Reading an antibody interface with FabZ, one substitution at a time

The antibody Fv studied here covers a patch of FabZ built from two stretches of the target chain. One is a loop near the N-terminus, rich in charged residues, that runs into a helix. The other is the end of a later helix, where aromatic and aliphatic side chains give way to a lysine and a glutamate.

The FabZ sequence is: MNILPRKITDKAVVENLIPQKAPFVMVDSLHAFSSEMITAGLTVTADNLFTDNNNFQESGIIEHMAQSVALHTGYDFFLKEEHAPTGYIGAIKKITIEELPKVGDTLITTVHILQEFMGITLVSVSTKCNGEVIAIGEMKTALA

The starting Fv is: VH: QVQLQESGPGLVKPSQTLSLTCSFSGFPLNTDDIEVGWIRQPSGKGLEWLAYIDYDDEKEYNPSLKSRLTISKDTSKNQVSLKITSVTAADTAVYFCARLKGTIFDYWGQGTLVTVSS VL: DIQMTQSTSSLSASVGDRVTITCRASQRTGYYLAWYQQKPGKAVKLLIYYSNYLFSGVPSRFSGSGSGTDYTLTISSLQQEDFATYFCQQFRSYPWTFGQGTKLEIK

In silico complex, binder last:
């Protein structure tokens, strides 16, 4: 059940919920949050680090997915009013990317927390562009 | 430039319906992260949130006043209206409209005074 | 409902002073707090949101701090144009509620 009172679309607020800084920020909005999920967004710009010749590259999609996972931890600790620990992506599994977004497209990524055991979190990630799923995968994360 | 301006009757008799209009410019009411809302300030008192509405007609009302409030919009005119039924002297206040972006009221009108008096 | 209390209704200060204005919530609001500036006959201005984020165009002498239930707005070097009434507002839960205001006056 989403507990986010309203979307957060202020880029400065969203950026401070993750460890990455400009120009490596690949999330710009937070759409939904619960203990088991997050929905995050990114609008692709021409000047984005991972945009090449009007296309947002696969490495950008993967980074967006990873930062969406980081955003879940960042917002969780924001709600607790605690410092978020450093998180690591330990493994990326089963990544399938069907097409590249273009400049002006908005990515919407949903992360589901599948399991948590001994500081390791297994998540699934799914990215939509224009209503269509274009990428899916699983990731393992750990906190320092 | 984002601007909002309130208009209202100035004086309303008790038991009547108070009608207010917010005219805005410099932004369209066309995405789900923008709403227009109403806040009032009785003389010598604090601010009280009343309602907001988005482009899709999603609405929220202050629960303490919900039975007397109706918010509506005309997006073709860039207007949002508020009605308050069965007014009393307690409804005398300066009424503000404001843009809600995400979770914050980032731009406000200058307010319009409404006095409820017989 | 979450009640917002600004215990000081009026505060006197001189240009150049450092001024702090406090706000207390009856329940935890965390970082879901905003600060506004109000001058008579003028549109209310947003200063700070999410407890400590400066709104675009607001001078850097304004800053916010606090979480949980206790919050402060700080003006580091008061300017002539800063004499106004200041309100806090929680946006953690409906209904959204405001403090009653602190009027900052010239000494």

All structures and effects described here are computed predictions, not measurements. Binder residues are marked VH or VL, and numbering is sequential along each chain instead of following an antibody scheme.

In the starting model, VH meets FabZ Arg6, Lys7 and Thr9, while VL mainly covers Asp10, both helices and Glu81. Each variant is compared with the parent sequence, meaning the best design up to that point.

Problem: Is the VH Thr103Trp variant predicted to be a stronger binder than the parent sequence?

Solution: No, it is predicted to be weaker. VH Thr103, in CDR-H3, rests against FabZ Arg6. With tryptophan, the complex cannot be modelled reliably, so there are no new contacts to inspect. The indole may simply be too large for this spot. Threonine stays.

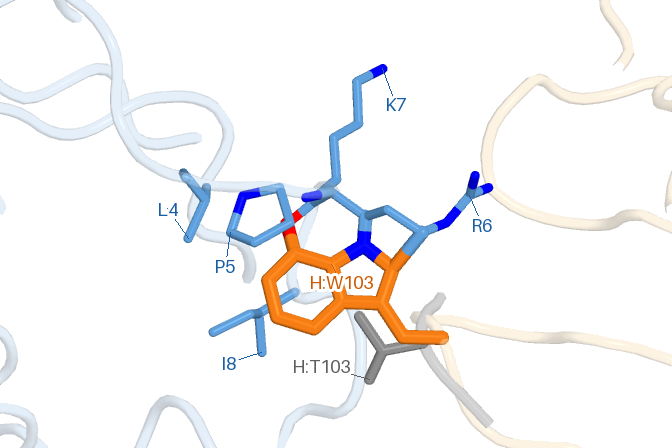
VH Thr103Trp, with the old side chain in gray, the new one in orange, and FabZ Leu4 through Ile8 in blue. Throughout, dashed lines are the polar contacts of just the one model drawn; the description keeps to bonds found in a majority of the models.

Problem: Assess whether VH Gly102Gln damages predicted binding to FabZ.

Solution: It does; predicted binding suffers. This CDR-H3 glycine only grazes FabZ Arg6 and Lys7, and the glutamine variant has no trustworthy placement on the target. A residue with little contact can still matter, perhaps because a side chain would crowd its neighbours or reshape the loop. Glycine is retained.

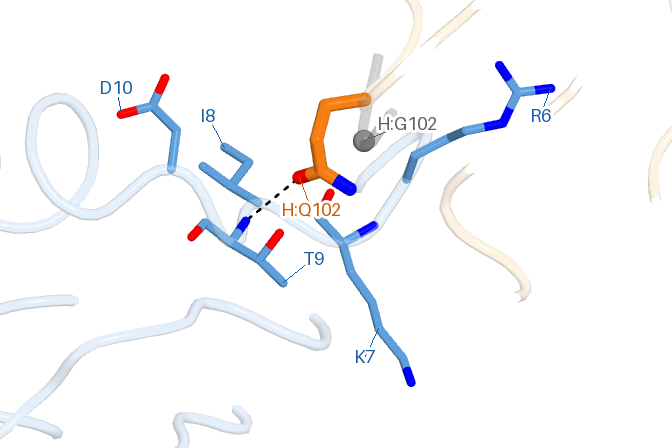
VH Gly102Gln beside FabZ Arg6 through Asp10.

Problem: If I introduce VL Tyr53Phe, does predicted binding go down?

Solution: No, it goes up in the model. The CDR-L2 tyrosine lies against FabZ Ala12, Val13 and Asn16, and hydrogen-bonds to Asn16. Phenylalanine loses that bond but keeps the packing, which suggests that this partly nonpolar helix face favors the ring and has little need of the hydroxyl. The substitution enters the parent sequence.

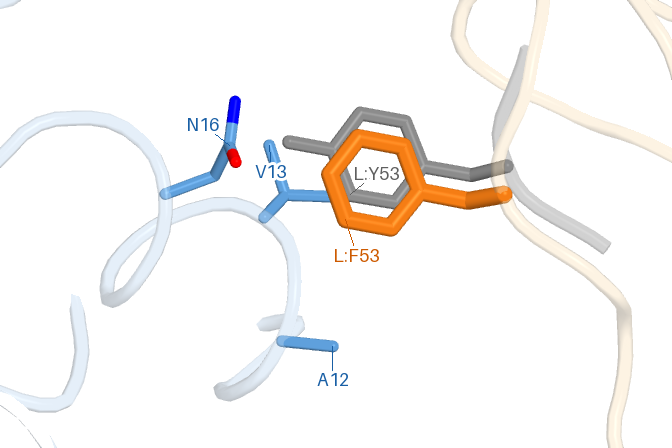
VL Tyr53Phe with FabZ Ala12, Val13 and Asn16.

Problem: Would VH Gly102Ala be a step backward for this binder?

Solution: Yes, predicted binding worsens sharply. In the current parent, the backbone of VH Gly102 hydrogen-bonds to FabZ Arg6, whereas alanine leaves the binding arrangement uncertain. Since even a methyl group is costly, the position probably needs either the close approach or the unusual backbone angles that glycine allows. Alanine is rejected.

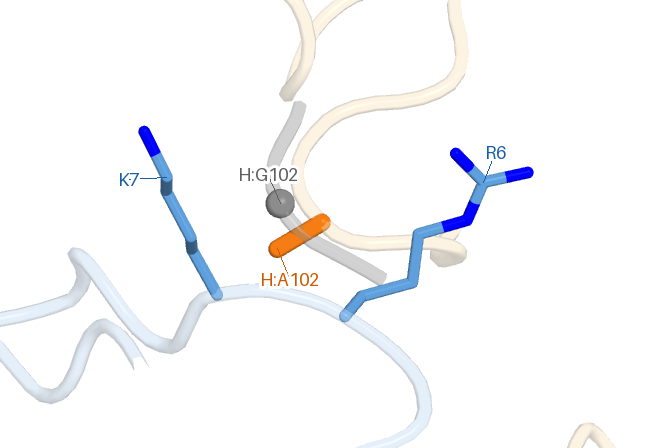
VH Gly102Ala near FabZ Arg6 and Lys7.

Problem: Can the VH Glu35Ala variant out-bind the parent sequence?

Solution: Yes, it is predicted to. The CDR-H1 glutamate forms a salt bridge with FabZ Arg6, which alanine hardly reaches. Arg6 instead pairs with VH Asp54, and VH Tyr52 trades its hydrogen bond to Arg6 for packing. VH Asp32 also gains packing against FabZ Lys7, while VL Trp96 loses its packing on Arg6 and VL Ser67 its hydrogen bond to FabZ Glu81. The arginine's new surroundings may more than repay these losses. Alanine is carried forward.

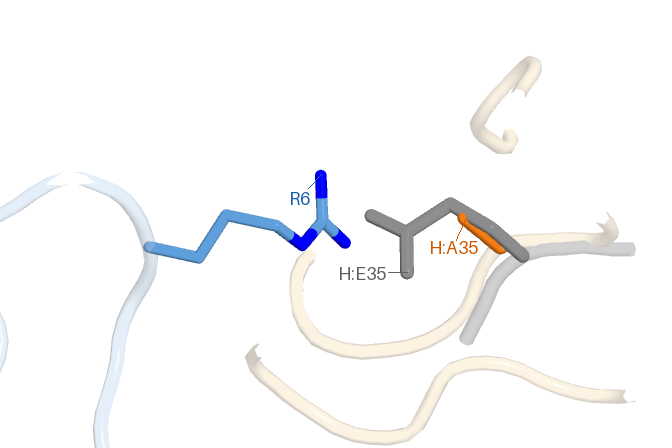
VH Glu35Ala and FabZ Arg6.

Problem: Is the VL Gly30Trp variant expected to bind more strongly than the parent sequence?

Solution: No, it is expected to bind far more weakly. The CDR-L1 glycine makes only glancing contact with FabZ Phe78 and Glu81, while tryptophan leans on Leu79 and Lys80. Added contact is no guarantee of a better fit, and the bulky ring may disturb how the loop sits at the helix end. The parent is unchanged.

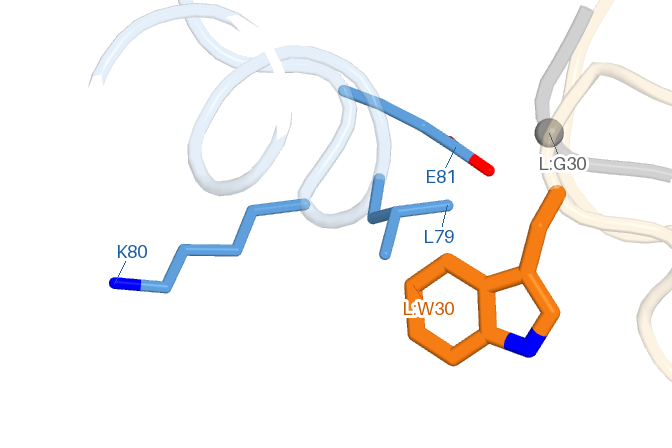
VL Gly30Trp alongside FabZ Leu79, Lys80 and Glu81.

Problem: Assess whether VH Gly102Trp harms modelled binding to the target.

Solution: It does; modelled binding suffers badly. Glycine offers its backbone hydrogen bond to FabZ Arg6, but tryptophan yields no dependable complex. Small, polar and aromatic replacements have all lost ground here, which points to a need for glycine itself. It stays.

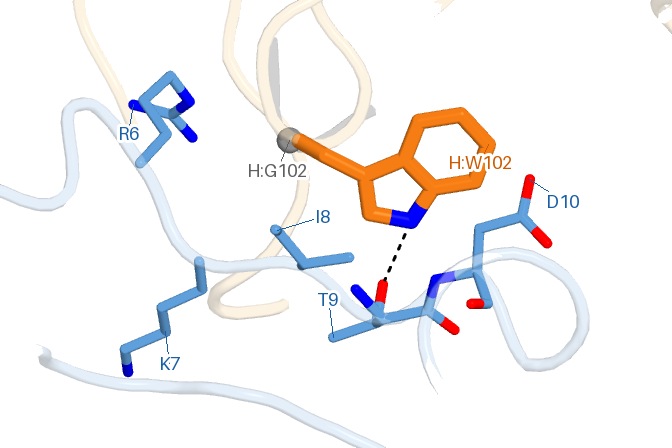
VH Gly102Trp with FabZ Arg6 through Asp10.

Problem: So if I introduce VL Tyr31Gln, does predicted binding go down?

Solution: No, it holds about steady. The CDR-L1 tyrosine sits against FabZ Phe78 and Glu81, and glutamine reaches both as well. An aromatic ring seems unnecessary for covering this junction of helix and loop. With no clear gain, the parent keeps tyrosine.

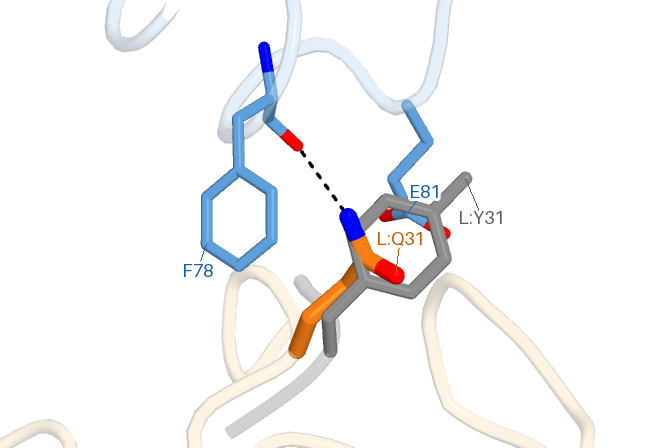
VL Tyr31Gln next to FabZ Phe78 and Glu81.

Problem: Would VL Tyr31Trp set this binder back?

Solution: Yes, computed binding worsens. Tryptophan keeps the tyrosine's contact with FabZ Phe78 but loses the one with Glu81, and a new backbone hydrogen bond between VH Asp33 and FabZ Arg6 does not rescue the variant. Set beside the glutamine result, this suggests that reaching both target residues matters more than ring size. Tyrosine remains.

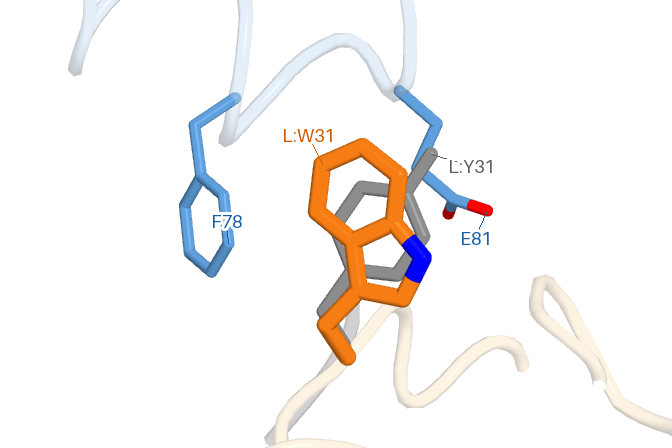
VL Tyr31Trp with FabZ Phe78 and Glu81.

Problem: Can the VL Tyr49Lys variant out-bind the parent sequence?

Solution: No, the prediction is roughly a tie. This framework tyrosine hydrogen-bonds to FabZ Asp10 and lies against both Asp10 and Val13. Lysine still touches Asp10 and forms a salt bridge with it, but gives up Val13. Elsewhere, VL Arg28 gains a hydrogen bond to the FabZ Leu79 backbone, and VL Ser67 regains its bond to FabZ Glu81. The polar gains may just balance the lost packing. Lysine is not adopted.

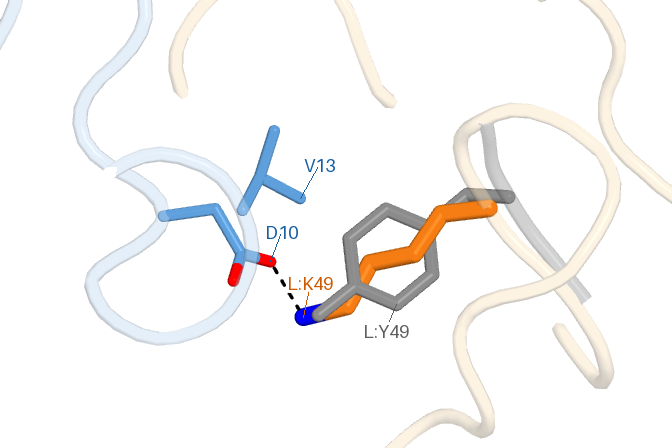
VL Tyr49Lys beside FabZ Asp10 and Val13.

Problem: Is the VL Tyr32Gln variant predicted to be a stronger binder than the parent sequence?

Solution: Yes, it is predicted to be much stronger. The CDR-L1 tyrosine hydrogen-bonds to FabZ Tyr75 and packs against Phe78, whereas glutamine merely brushes Tyr75 and Leu79. Meanwhile, VL Tyr94 in CDR-L3 comes to rest on FabZ Pro5. The local contacts do not explain so large a gain, though removing the ring may let the Fv settle differently. Glutamine joins the parent sequence.

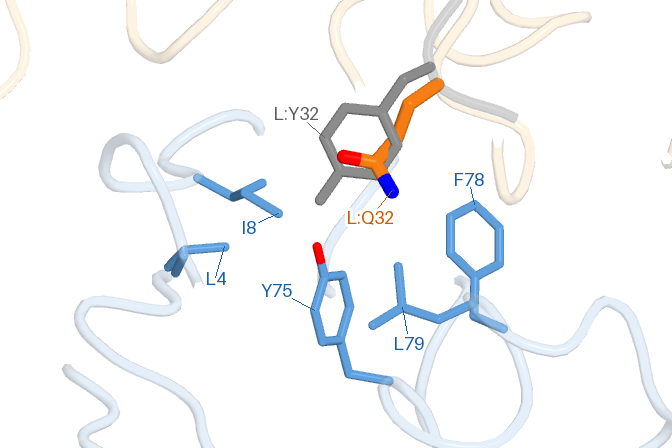
VL Tyr32Gln among FabZ Leu4, Ile8, Tyr75, Phe78 and Leu79.

Problem: Assess whether VH Ile34Leu damages predicted binding to FabZ.

Solution: It doesn't; predicted binding is essentially stable. Both side chains at this CDR-H1 position have only marginal contact with FabZ Arg6, so exchanging these hydrophobic isomers probably changes little that the target encounters. Isoleucine is kept.

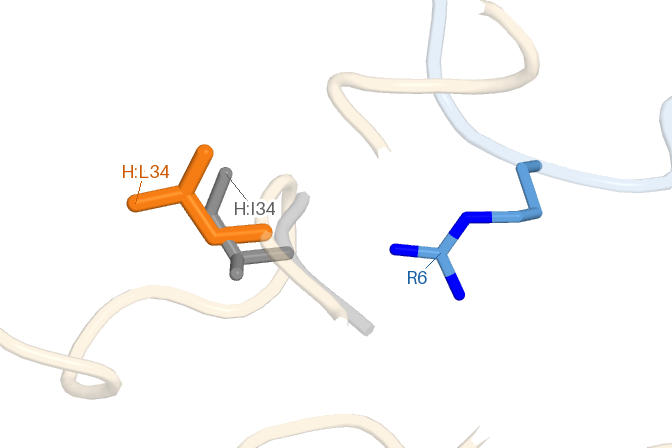
VH Ile34Leu near FabZ Arg6.

Problem: If I introduce VH Tyr52Arg, does modelled binding go down?

Solution: Yes, it drops steeply. The CDR-H2 tyrosine supports FabZ Arg6 through packing, and arginine replaces that with a positive charge close to another positive charge. Repulsion is a likely cause, and new packing between VL Arg92 and FabZ Leu79 fails to compensate. The parent keeps tyrosine.

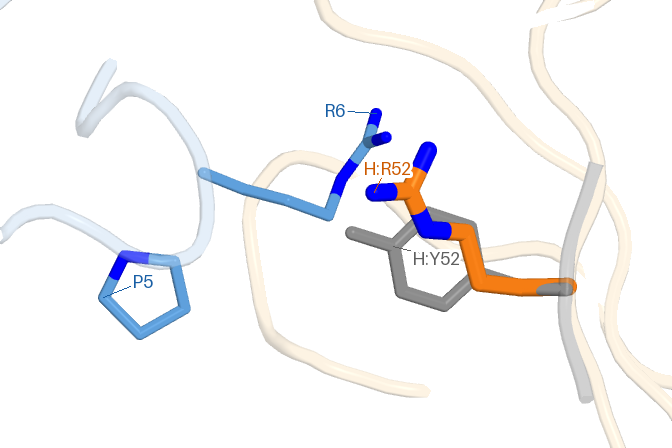
VH Tyr52Arg with FabZ Pro5 and Arg6.

Problem: Would VH Asp33Asn be a step backward for this binder?

Solution: No, in the prediction it is more like standing still. The CDR-H1 aspartate touches and hydrogen-bonds to FabZ Thr9. Asparagine preserves both interactions, adds hydrogen bonds from its own backbone to FabZ Arg6 and to the backbone of Lys7, and packs against Lys7. These extra contacts bring no clear benefit, but the negative charge appears dispensable. Aspartate stays.

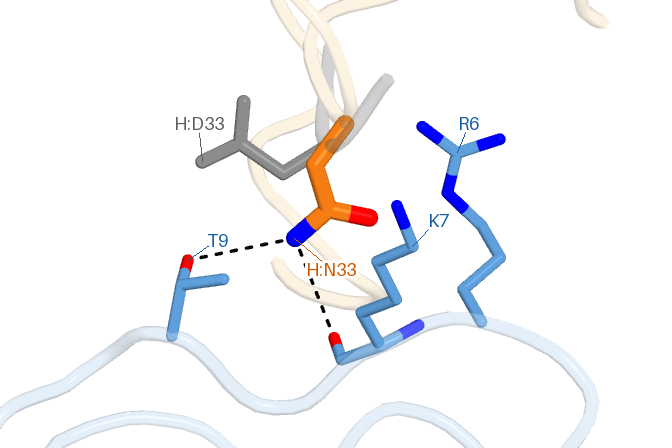
VH Asp33Asn alongside FabZ Arg6, Lys7 and Thr9.

Problem: Can the VL Gly30Trp variant out-bind the parent sequence now that both carry VL Gln32?

Solution: No, its predicted binding falls far short. In this parent, the VL Gly30 backbone hydrogen-bonds to FabZ Glu81. Tryptophan loses that bond and presses against FabZ Leu79 and Glu81. Because it also fares badly in the earlier parent, which lacks the bond, bulk or loop shape is the likelier common cause. Glycine is retained.

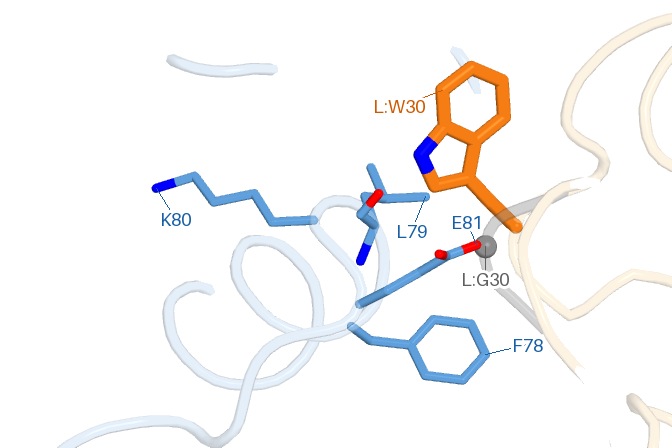
VL Gly30Trp with FabZ Phe78 through Glu81.

The best design of the series combines VH Glu35Ala with VL Tyr32Gln/Tyr53Phe. Its interface is modelled with confidence, and it is predicted to bind far better than the starting Fv.

Its sequence is: VH: QVQLQESGPGLVKPSQTLSLTCSFSGFPLNTDDIAVGWIRQPSGKGLEWLAYIDYDDEKEYNPSLKSRLTISKDTSKNQVSLKITSVTAADTAVYFCARLKGTIFDYWGQGTLVTVSS VL: DIQMTQSTSSLSASVGDRVTITCRASQRTGYQLAWYQQKPGKAVKLLIYYSNFLFSGVPSRFSGSGSGTDYTLTISSLQQEDFATYFCQQFRSYPWTFGQGTKLEIK

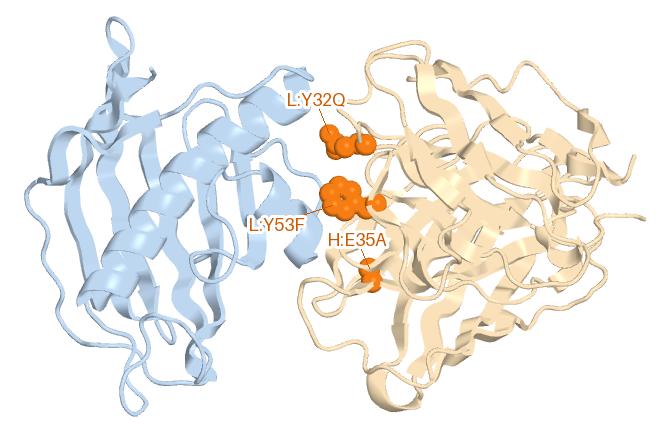
The whole final complex, with FabZ in pale blue, the Fv in pale orange, and side chains that differ from the start as orange spheres.

On the FabZ loop, the predictions favor a close fit around Arg6: an acidic partner at VH Asp54, packing from VH Tyr52, Leu100 and Thr103, and a backbone hydrogen bond from VH Gly102. Alanine is preferred to glutamate at VH position 35. VH Asp32 pairs with FabZ Lys7, either aspartate or asparagine at VH position 33 serves FabZ Thr9, and VL Tyr94 covers FabZ Pro5. Tyrosine and lysine do about equally well at VL position 49, opposite FabZ Asp10.

Across the helices, the favored design uses aromatic packing from VL Tyr50 and Phe53, but glutamine in place of tyrosine at VL position 32. VL position 31 accepts tyrosine or glutamine against FabZ Phe78 and Glu81, and that glutamate is also held by VL Arg28 and the backbones of VL Gly30 and Gly68. The predictions argue against replacing VH Gly102, bringing a positive charge to VH position 52, or placing tryptophan at VH position 103 or VL positions 30 and 31.